Engineer: The target is the Head-tail joining family protein, possibly one domain of it, with this sequence: MSFGKMTAFIDIVEKQLTTDDEGFSIEKDVVIASVRAYREGRHGSEKWANVAVFSTATELFRFRVIPNVTVTTDMKIICGDQEFEITSIENVKGRGMYLEALVQEVTSSG
The starting design is a 94-residue minibinder with this sequence: GSKEIKELLKLAKKFKELAKEVRENLGEFLDPEERRYFRILKKFFREVDRSFRKAVKNGDLNYEKYKKFFEFFIEEIEDFIEEVKEEIKERLNQ

Computed backbone of the complex, before any changes:
């Protein structure tokens, strides 16, 4: 029942369309939440055995459900200097208050 | 009702006491990522607390909403405190 040690610090980022001072539409990355998370690589848990067939995800983050924030696959996770695209989000039953995000790191090779 | 408001005030007070513990007892030991997280967590709490107090004044309190927020803040900061204290203990025992 341990979800692992939550020693990573992540930002959950939503790309929002906004207007600059001159009235032009621009995309702006907005940090909508910052939380502690458990982080593990793809081969770090049995959960991956059931998901790996259909996913390009390379990492898993587990963190508390954030009240009034719906985390979606259109969002990004930033951990340290690394950026991740969210491949899937699941609410983890057992403790009732955690999400697991399967993510793929954004790199120059895509 | 009044009982719900008192419960939420207790939760908010608990977070404030824990935040005070971090600031007074752990602050000099926090690394930059920990300092940033703590600052952001406090900012988020203050926004929710302000919203809560306005909802009470307007008679439009959503108990479940604010209970979830305050419990989130408390659980986050309690775990943060525990981890920072453990890190400090490890450094001092070297």
């Amino acid at each position: 029942m341990s979800f692992g040690k939550m020693t990573a610090f992540i930002d959950i980022v939503e790309k929002q369309l906004t207007t600059d001072d001159e009235g032009f539409s621009i995309e702006k990355d907005v940090v909508i939440a910052s939380v502690r998370a458990y982080r593990e690589g793809r081969h770090g848990s049995e959960k991956w055995a059931n998901v790996a067939v259909f996913s390009t995800a390379t990492e898993l983050f587990r963190f508390r459900v954030i009240p009034n924030v719906t985390v979606t696959t259109d969002m990004k996770i930033i951990c340290g200097d690394q950026e991740f695209e969210i491949t899937s989000i699941e609410n983890v039953k057992g403790r009732g208050m955690y999400l697991e995000a399967l993510v793929q790191e954004v790199t120059s090779s895509g | 009702g009044s009982k719900e408001i008192k419960e939420l005030l207790k939760l908010a007070k608990k977070f404030k006491e824990l935040a005070k513990e971090v600031r007074e007892n752990l602050g000099e030991f926090l690394d930059p990522e920990e300092r940033r997280y703590f600052r952001i967590l406090k900012k988020f709490f203050r926004e929710v607390d302000r919203s809560f107090r306005k909802a009470v004044k307007n008679g439009d309190l959503n108990y479940e909403k604010y209970k979830k927020f305050f419990e989130f803040f408390i659980e986050e900061i309690e775990d943060f405190i525990e981890e920072v204290k453990e890190e400090i203990k490890e450094r001092l025992n070297q």
Every structure and every outcome discussed here is computed by a model, and no experiment has yet checked any of them.

Engineer: The first candidate carries F80H. What does F80 do in the starting design, and what follows from replacing it?

Analyst: F80 sits on the binder's third helix, where its ring rests against the target's F9 and R36. With histidine there, predicted affinity decreases, so the starting design remains the incumbent. The model doesn't place H80 with confidence, so no new contact can be claimed for it. A likely reason is that histidine is smaller and more polar than phenylalanine, which makes it a poorer partner for the ring of F9.

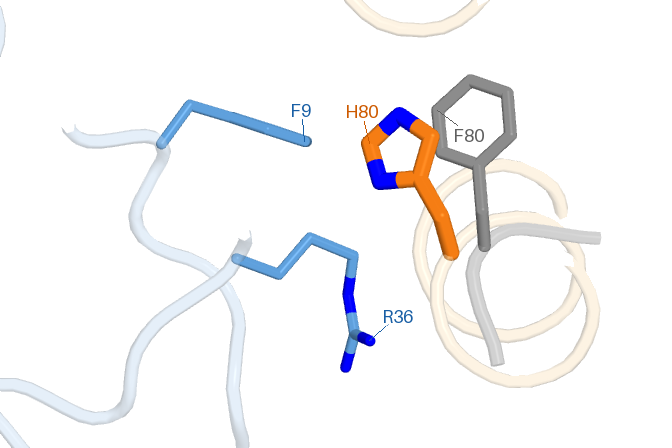
F80H laid onto the earlier design's pose, with the old side chain in gray, the new one in orange and the target's F9 and R36 in blue. Dashes in these pictures mark polar contacts in a single prediction; the text follows the consensus of the predictions, so the two can differ.

Engineer: Next is I40N, on the second helix. I40 lies against S34, which is on one of the target's strands. What does asparagine do in its place?

Analyst: This candidate is expected to be a much stronger binder than the incumbent, and it takes over that role. N40 forms a hydrogen bond to S34, where isoleucine could offer only surface contact. Serine is small and polar, so a polar side chain probably suits it better than a greasy one. I40N is carried forward from here.

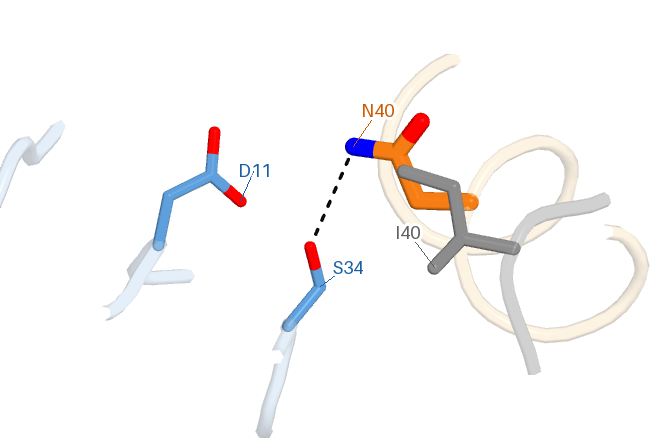
Close-up of I40N with the target's D11 and S34.

Engineer: With N40 in place, the following candidate adds K65M on the third helix. Does K65 have much to lose?

Analyst: Very little, since K65 only grazes N68, a residue in a target loop. Even so, the candidate is predicted to bind less well than the incumbent, and K65M is not kept. M65 does settle against N68, but contacts disappear elsewhere: the binder's F44 no longer touches I32 and A33 on the target, and the binder's E76 no longer touches V35. Those losses may outweigh the local gain, though the contacts alone can't prove it.

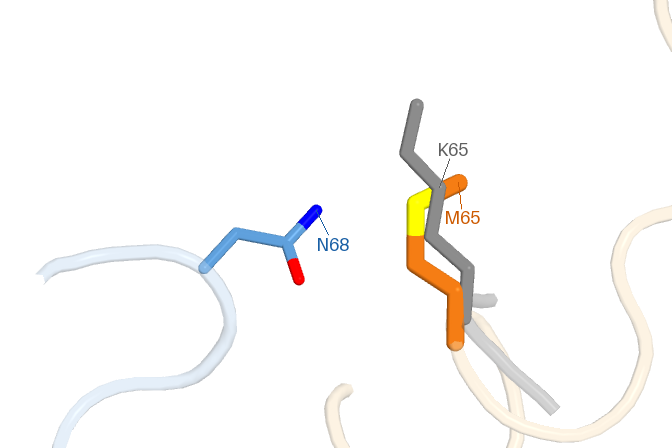
Close-up of K65M with the target's N68.

Engineer: The next candidate joins two mutations, S2L/E90K. S2 is on the binder's first helix and E90 is far along the third. Do they touch the target?

Analyst: Neither has a lasting contact with it in the incumbent. Predicted affinity is essentially unchanged, and the incumbent stays. L2 and K90 find no steady partner on the target either. The only difference listed is that N40 now also rests against S34. Mutations this far from the contacts would be expected to matter little, although the pair doesn't show what each does alone.

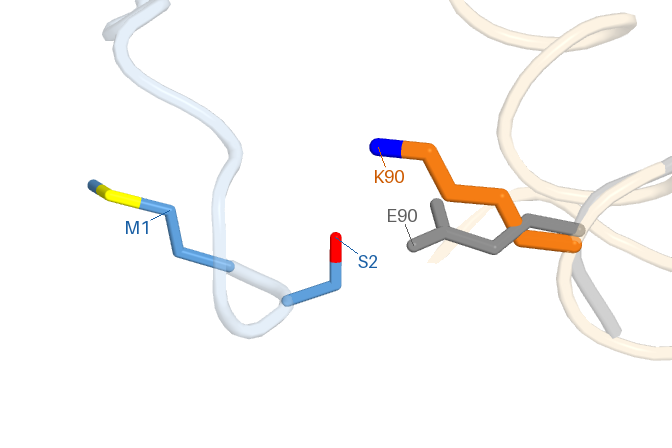
Close-up of E90K with the target's M1 and S2.

Engineer: Then comes E75A. E75 is on the third helix, lying against the target's R64 and forming a salt bridge with it. What happens when that charge is removed?

Analyst: The candidate is expected to bind about as well as the incumbent, which keeps its place. A75 still touches R64, but the salt bridge is gone, because alanine has no charge. F44 also shifts its contacts, gaining I66 and losing I32. The binder has other acidic residues near R64, namely E76 and D79, so the charge at E75 may be partly redundant.

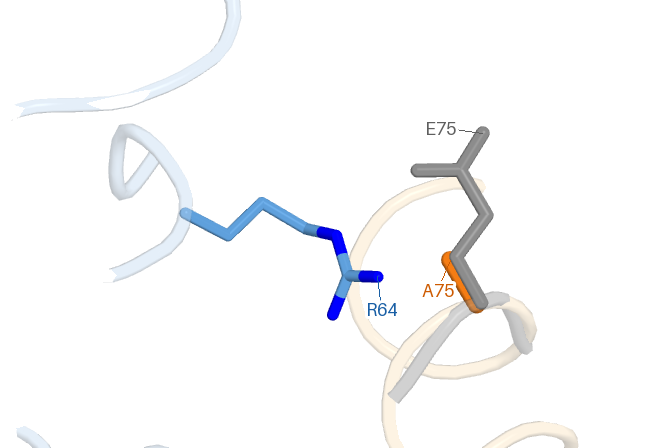
Close-up of E75A with the target's R64.

Engineer: The next candidate pairs K65M with F69Q. In the incumbent, K65 still only brushes N68, while F69, one helical turn further on, lies against P67 and N68. How does the pair fare?

Analyst: Predicted affinity increases, a plain gain, and the candidate becomes the incumbent. M65 rests against N68, as it does when K65M is made alone. Q69 keeps its contact with P67 and adds a hydrogen bond to N68.

Engineer: Can the gain be assigned to one of the two?

Analyst: Partly. K65M alone is predicted to weaken binding, so the improvement appears only once F69Q joins it. That points to Q69, plausibly because its polar amide suits the polar side chain of N68 better than a phenylalanine ring does. F69Q without M65 is untested, so the two may also depend on each other. Both are carried forward, alongside N40.

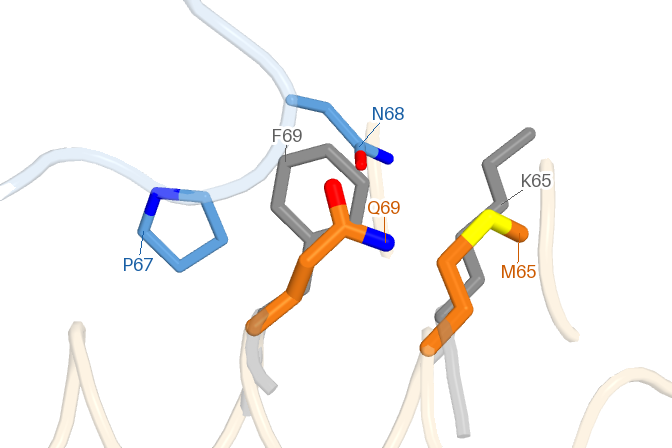
Close-up of F69Q and K65M with the target's P67 and N68.

Engineer: Now Y37W/E71K. Y37 is on the second helix and touches F9, S34, V35 and R36 on the target's strands. E71, on the third helix, has no steady contact. What does the combination do?

Analyst: It is expected to be a weaker binder than the incumbent, so neither mutation is kept. W37 touches the same target residues as Y37 did, and K71 still touches none. Nearby, E76 gains a salt bridge with R36 and F80 gains a contact with R36, while E76 loses V35. The contact list therefore doesn't explain the drop. One possibility is that tryptophan, being bulkier than tyrosine, fits less well in the same place, but this candidate can't separate it from E71K.

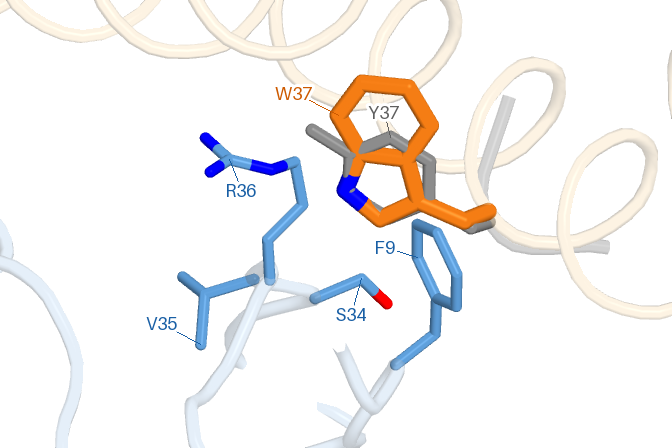
Close-up of Y37W with the target's F9, S34, V35 and R36.

Engineer: The following candidate has Y37W by itself, with E71 left alone. Does that settle the question?

Analyst: It helps. Y37 starts from the same contacts with F9, S34, V35 and R36, and predicted affinity again decreases. The incumbent holds. W37 keeps those contacts, and the changes around E76 and F80 are the same as those seen with E71K present. So Y37W is enough to cause a loss, and E71K isn't needed to account for it. The larger side chain remains the simplest suspect, though it is only an inference.

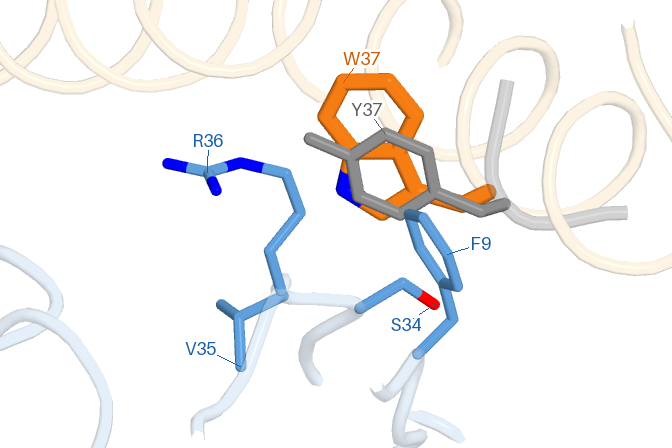
Close-up of Y37W as a single mutation, with the target's F9, S34, V35 and R36.

Engineer: Next, E83D. E83 is on the third helix, where it lies against T7 in a target loop and forms a salt bridge with R36. Aspartate has the same charge on a shorter side chain. What is the result?

Analyst: There is no meaningful change in predicted affinity, and the incumbent remains. D83 keeps the salt bridge with R36 but no longer reaches T7. Further along the helix, E90 picks up a contact with the target's F3. The retained negative charge probably matters more here than the lost contact with T7.

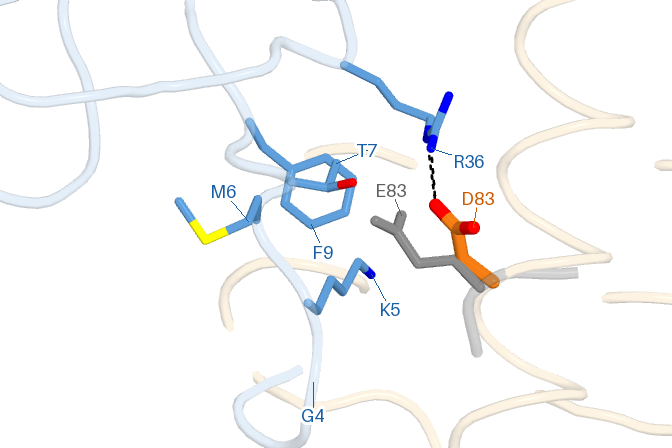
Close-up of E83D with the target's G4, K5, M6, T7, F9 and R36.

Engineer: Another candidate combines Y37W with E90K. Y37 has the contacts already described, and E90 has no steady one in the incumbent. What comes of it?

Analyst: The candidate is expected to be a much weaker binder, and the incumbent stays. W37 once more touches F9, S34, V35 and R36, and K90 touches nothing steadily. Several contacts even appear: F29 and E87 of the binder reach the target's F3, and F80 reaches R36. E76 loses V35. Y37W alone already lowers the prediction, so it probably contributes, but the contacts don't explain why this loss is so large.

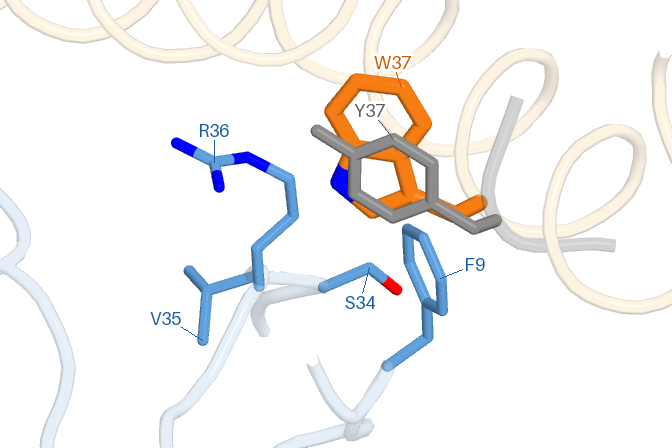
Close-up of Y37W, from the candidate that also carries E90K, with the target's F9, S34, V35 and R36.

Engineer: Then E33D/K68A. E33, on the second helix, rests against F9, and K68, on the third, rests against P67. Are these two needed as they are?

Analyst: The pair leaves predicted affinity about where it was, and the incumbent isn't replaced. D33 makes only a light contact with F9 and with G80, a loop residue of the target. A68 still lies against P67. Aspartate keeps the negative charge of glutamate, and alanine's small nonpolar side chain can still meet a proline, which may be why so little changes.

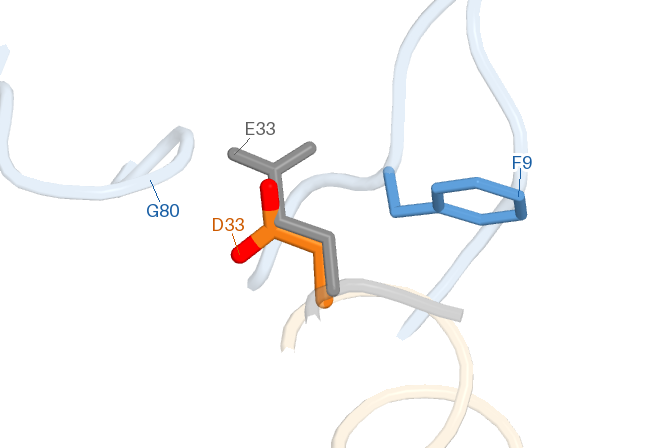
Close-up of E33D with the target's F9 and G80.

Engineer: What about E90K with no other mutation? E90 has no steady contact with the target.

Analyst: Predicted affinity holds level, and the incumbent is retained. K90 has no steady contact either. Reversing a charge can matter even at a distance, but here the position seems too remote from the target for that to show.

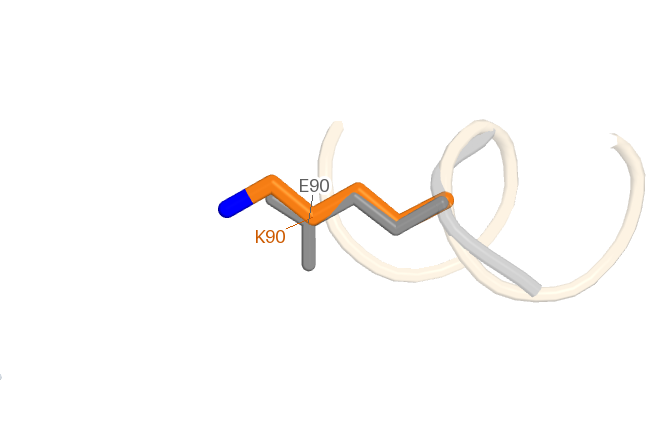
Close-up of E90K, where no target residue is close enough to be drawn.

Engineer: The next candidate is E33S/E83K. E33 lies against F9. E83 touches T7 and holds a salt bridge with R36. Both glutamates lose their charge, and one gains the opposite charge. How does the candidate compare?

Analyst: It is predicted to bind far less well than the incumbent, which stays. S33 only skims F9. K83 lies against F9 instead of T7, and the salt bridge with R36 is gone. A likely contributor is charge: lysine and arginine are both positive, so K83 can't replace the attraction that E83 offers. Still, E33S is present too, and neither mutation is tested alone, so the loss can't be divided between them.

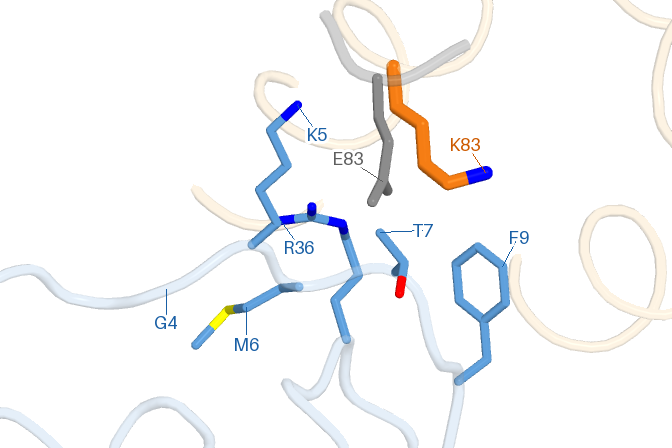
Close-up of E83K with the target's G4, K5, M6, T7, F9 and R36.

Engineer: Now E33D as a single mutation. E33 touches F9. Does the shorter acid make a difference without K68A beside it?

Analyst: Not a noticeable one. The candidate is expected to match the incumbent, which keeps its place. D33 has a weaker hold on F9 than E33 does. Because the charge is preserved and the prediction barely moves, close contact from this side chain to F9 appears to be dispensable.

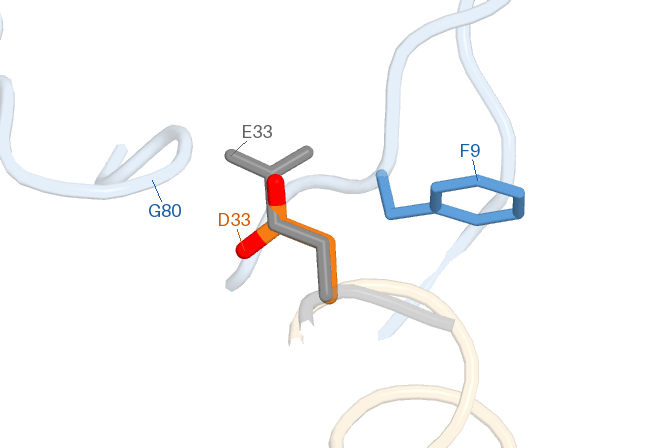
Close-up of E33D as a single mutation, with the target's F9 and G80.

Engineer: Y37W/E83D follows. Y37 covers F9, S34, V35 and R36, while E83 touches T7 and pairs with R36. What does the model predict?

Analyst: A weaker binder, so the incumbent is unchanged. W37 retains its target contacts, D83 keeps the salt bridge with R36 but loses T7, and F80 gains a contact with R36. E83D alone is neutral and Y37W alone is harmful, so tryptophan is the more likely source of the loss. The added bulk remains a plausible reason.

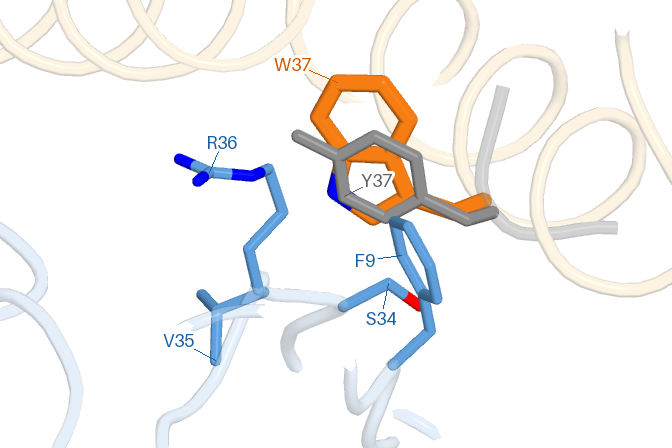
Close-up of Y37W, from the candidate that also carries E83D, with the target's F9, S34, V35 and R36.

Engineer: And K68A by itself? K68 rests against P67.

Analyst: Predicted affinity is much the same, and the incumbent carries on. A68 still rests against P67. The contact doesn't seem to need lysine's long chain or its charge, since no acidic partner on the target is listed for it.

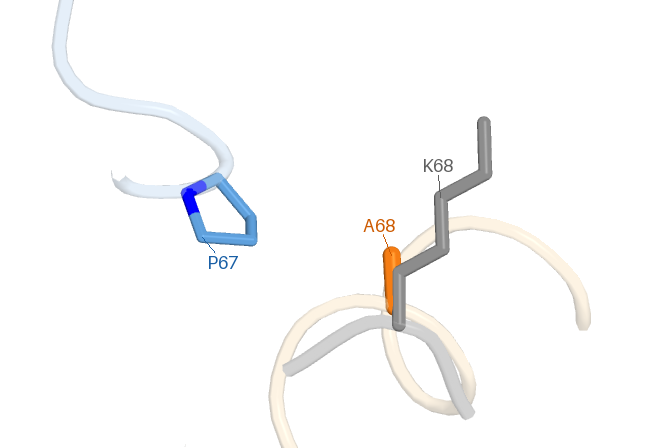
Close-up of K68A with the target's P67.

Engineer: The next mutation is F44V, on the second helix. F44 lies against V31, I32 and A33 on a target strand. Valine is also hydrophobic, so is it an adequate substitute?

Analyst: No, the model expects a much weaker binder, and F44 is kept. V44 makes only faint contact with V31, I32 and A33. The hydrogen bond from N40 to S34 is lost as well, while E83 gains a contact with R36. Valine is much smaller than phenylalanine, so it probably leaves this nonpolar patch poorly covered. Being hydrophobic isn't enough here; size seems to count too.

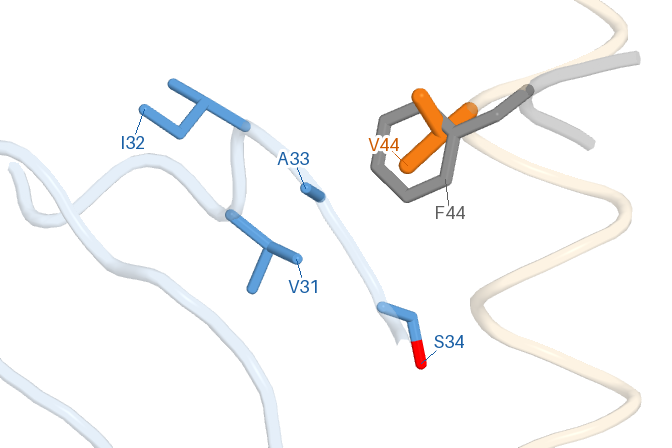
Close-up of F44V with the target's V31, I32, A33 and S34.

Engineer: Then E76W. E76, on the third helix, touches V35, forms a hydrogen bond to the backbone of R36 and makes a salt bridge with R64. What can tryptophan do there?

Analyst: Predicted affinity decreases sharply, and the incumbent remains. W76 isn't placed with confidence, so its contacts can't be described. Tryptophan carries no negative charge, so it can't form the salt bridge with R64, and that is a reasonable explanation for at least part of the loss.

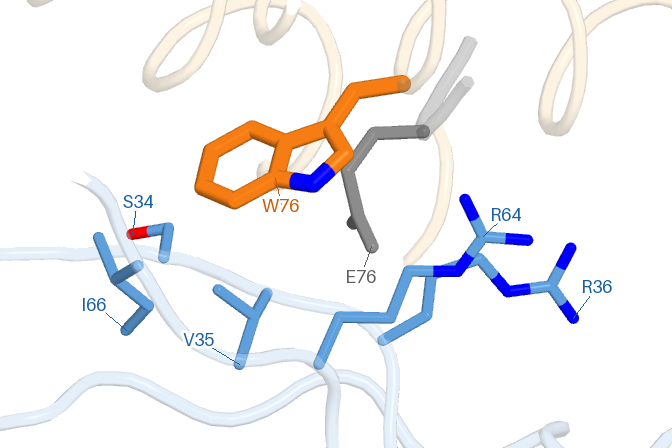
Close-up of E76W with the target's S34, V35, R36, R64 and I66.

Engineer: The next candidate is Y37F/Q69F. Y37 touches F9, S34, V35 and R36. Q69 touches P67 and has a hydrogen bond to N68. Phenylalanine takes both places. What is the outcome?

Analyst: The candidate is expected to be a far weaker binder, and the incumbent stands. F37 keeps the contacts of Y37. F69 lies against P67 and N68 but has no hydrogen bond to offer N68, because its side chain is purely hydrocarbon. F44 also moves, gaining I66 and losing V31, I32 and A33.

Engineer: Is either mutation clearly to blame?

Analyst: Q69F is at least partly implicated. Putting F69 back beside N40 and M65 recreates the earlier K65M candidate, which ranks below the present incumbent. Y37F never appears alone, so its share is unknown.

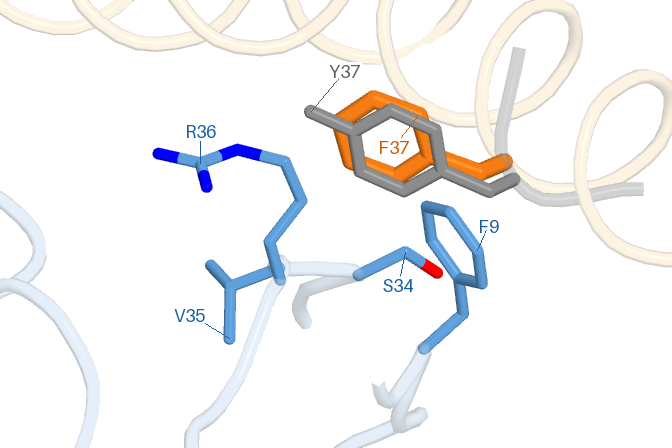
Close-up of Y37F with the target's F9, S34, V35 and R36.

Engineer: Which design is the overall best, and how does it differ from the start?

Analyst: It is the incumbent that carries I40N/K65M/F69Q, and it is predicted to bind far better than the starting design. Its sequence is: GSKEIKELLKLAKKFKELAKEVRENLGEFLDPEERRYFRNLKKFFREVDRSFRKAVKNGDLNYEMYKKQFEFFIEEIEDFIEEVKEEIKERLNQ

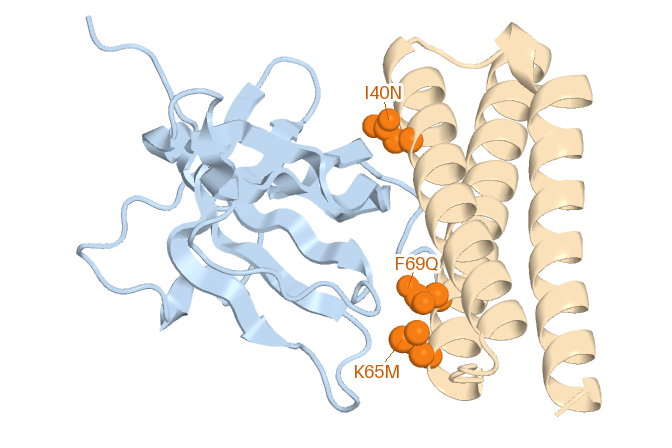
The whole final complex, with the target in pale blue, the binder in pale orange and the side chains that differ from the start as orange spheres.

Engineer: What, then, does this target want from a binder?

Analyst: The predictions favor two helices that match each part of the surface in character. On the second helix, position 44 needs a large hydrophobic side chain against V31, I32 and A33; phenylalanine serves, and valine appears too small. Position 40 favors a polar residue, with asparagine bonding to S34. Position 37 favors tyrosine over tryptophan, even though both touch the same target residues. Phenylalanine there is unresolved, because it is tried only together with Q69F.

On the third helix, the main theme is negative charge facing the target's R36 and R64. E76 looks important, and tryptophan is a poor replacement. E83 can become aspartate without a predicted cost, while lysine is best avoided, with the caution that it comes paired with E33S. E75 can become alanine, so not every acid is essential. F80 favors an aromatic hydrocarbon ring against F9, and histidine does worse. Near the P67 and N68 loop, glutamine at 69 looks better than phenylalanine when methionine is at 65; methionine without that glutamine is unfavorable.

Other residues make contacts but are never varied: R36 of the binder pairs with the target's D11, D79 pairs with the target's R36 and R64, and F72 covers V35, R64, I66 and P67. Keeping them is sensible, but their importance is untested even in the model. There is more freedom at E33, where aspartate is tolerated, at K68, where alanine is, and at E90, where lysine alone is neutral.

The broader lesson is that keeping a contact doesn't guarantee keeping the predicted affinity. Y37W retains its neighbors and still loses, while E75A gives up a salt bridge with little effect. What the predictions favor is polar partners for S34 and N68, acids for the arginines, and enough hydrophobic bulk for the V31 to A33 strand.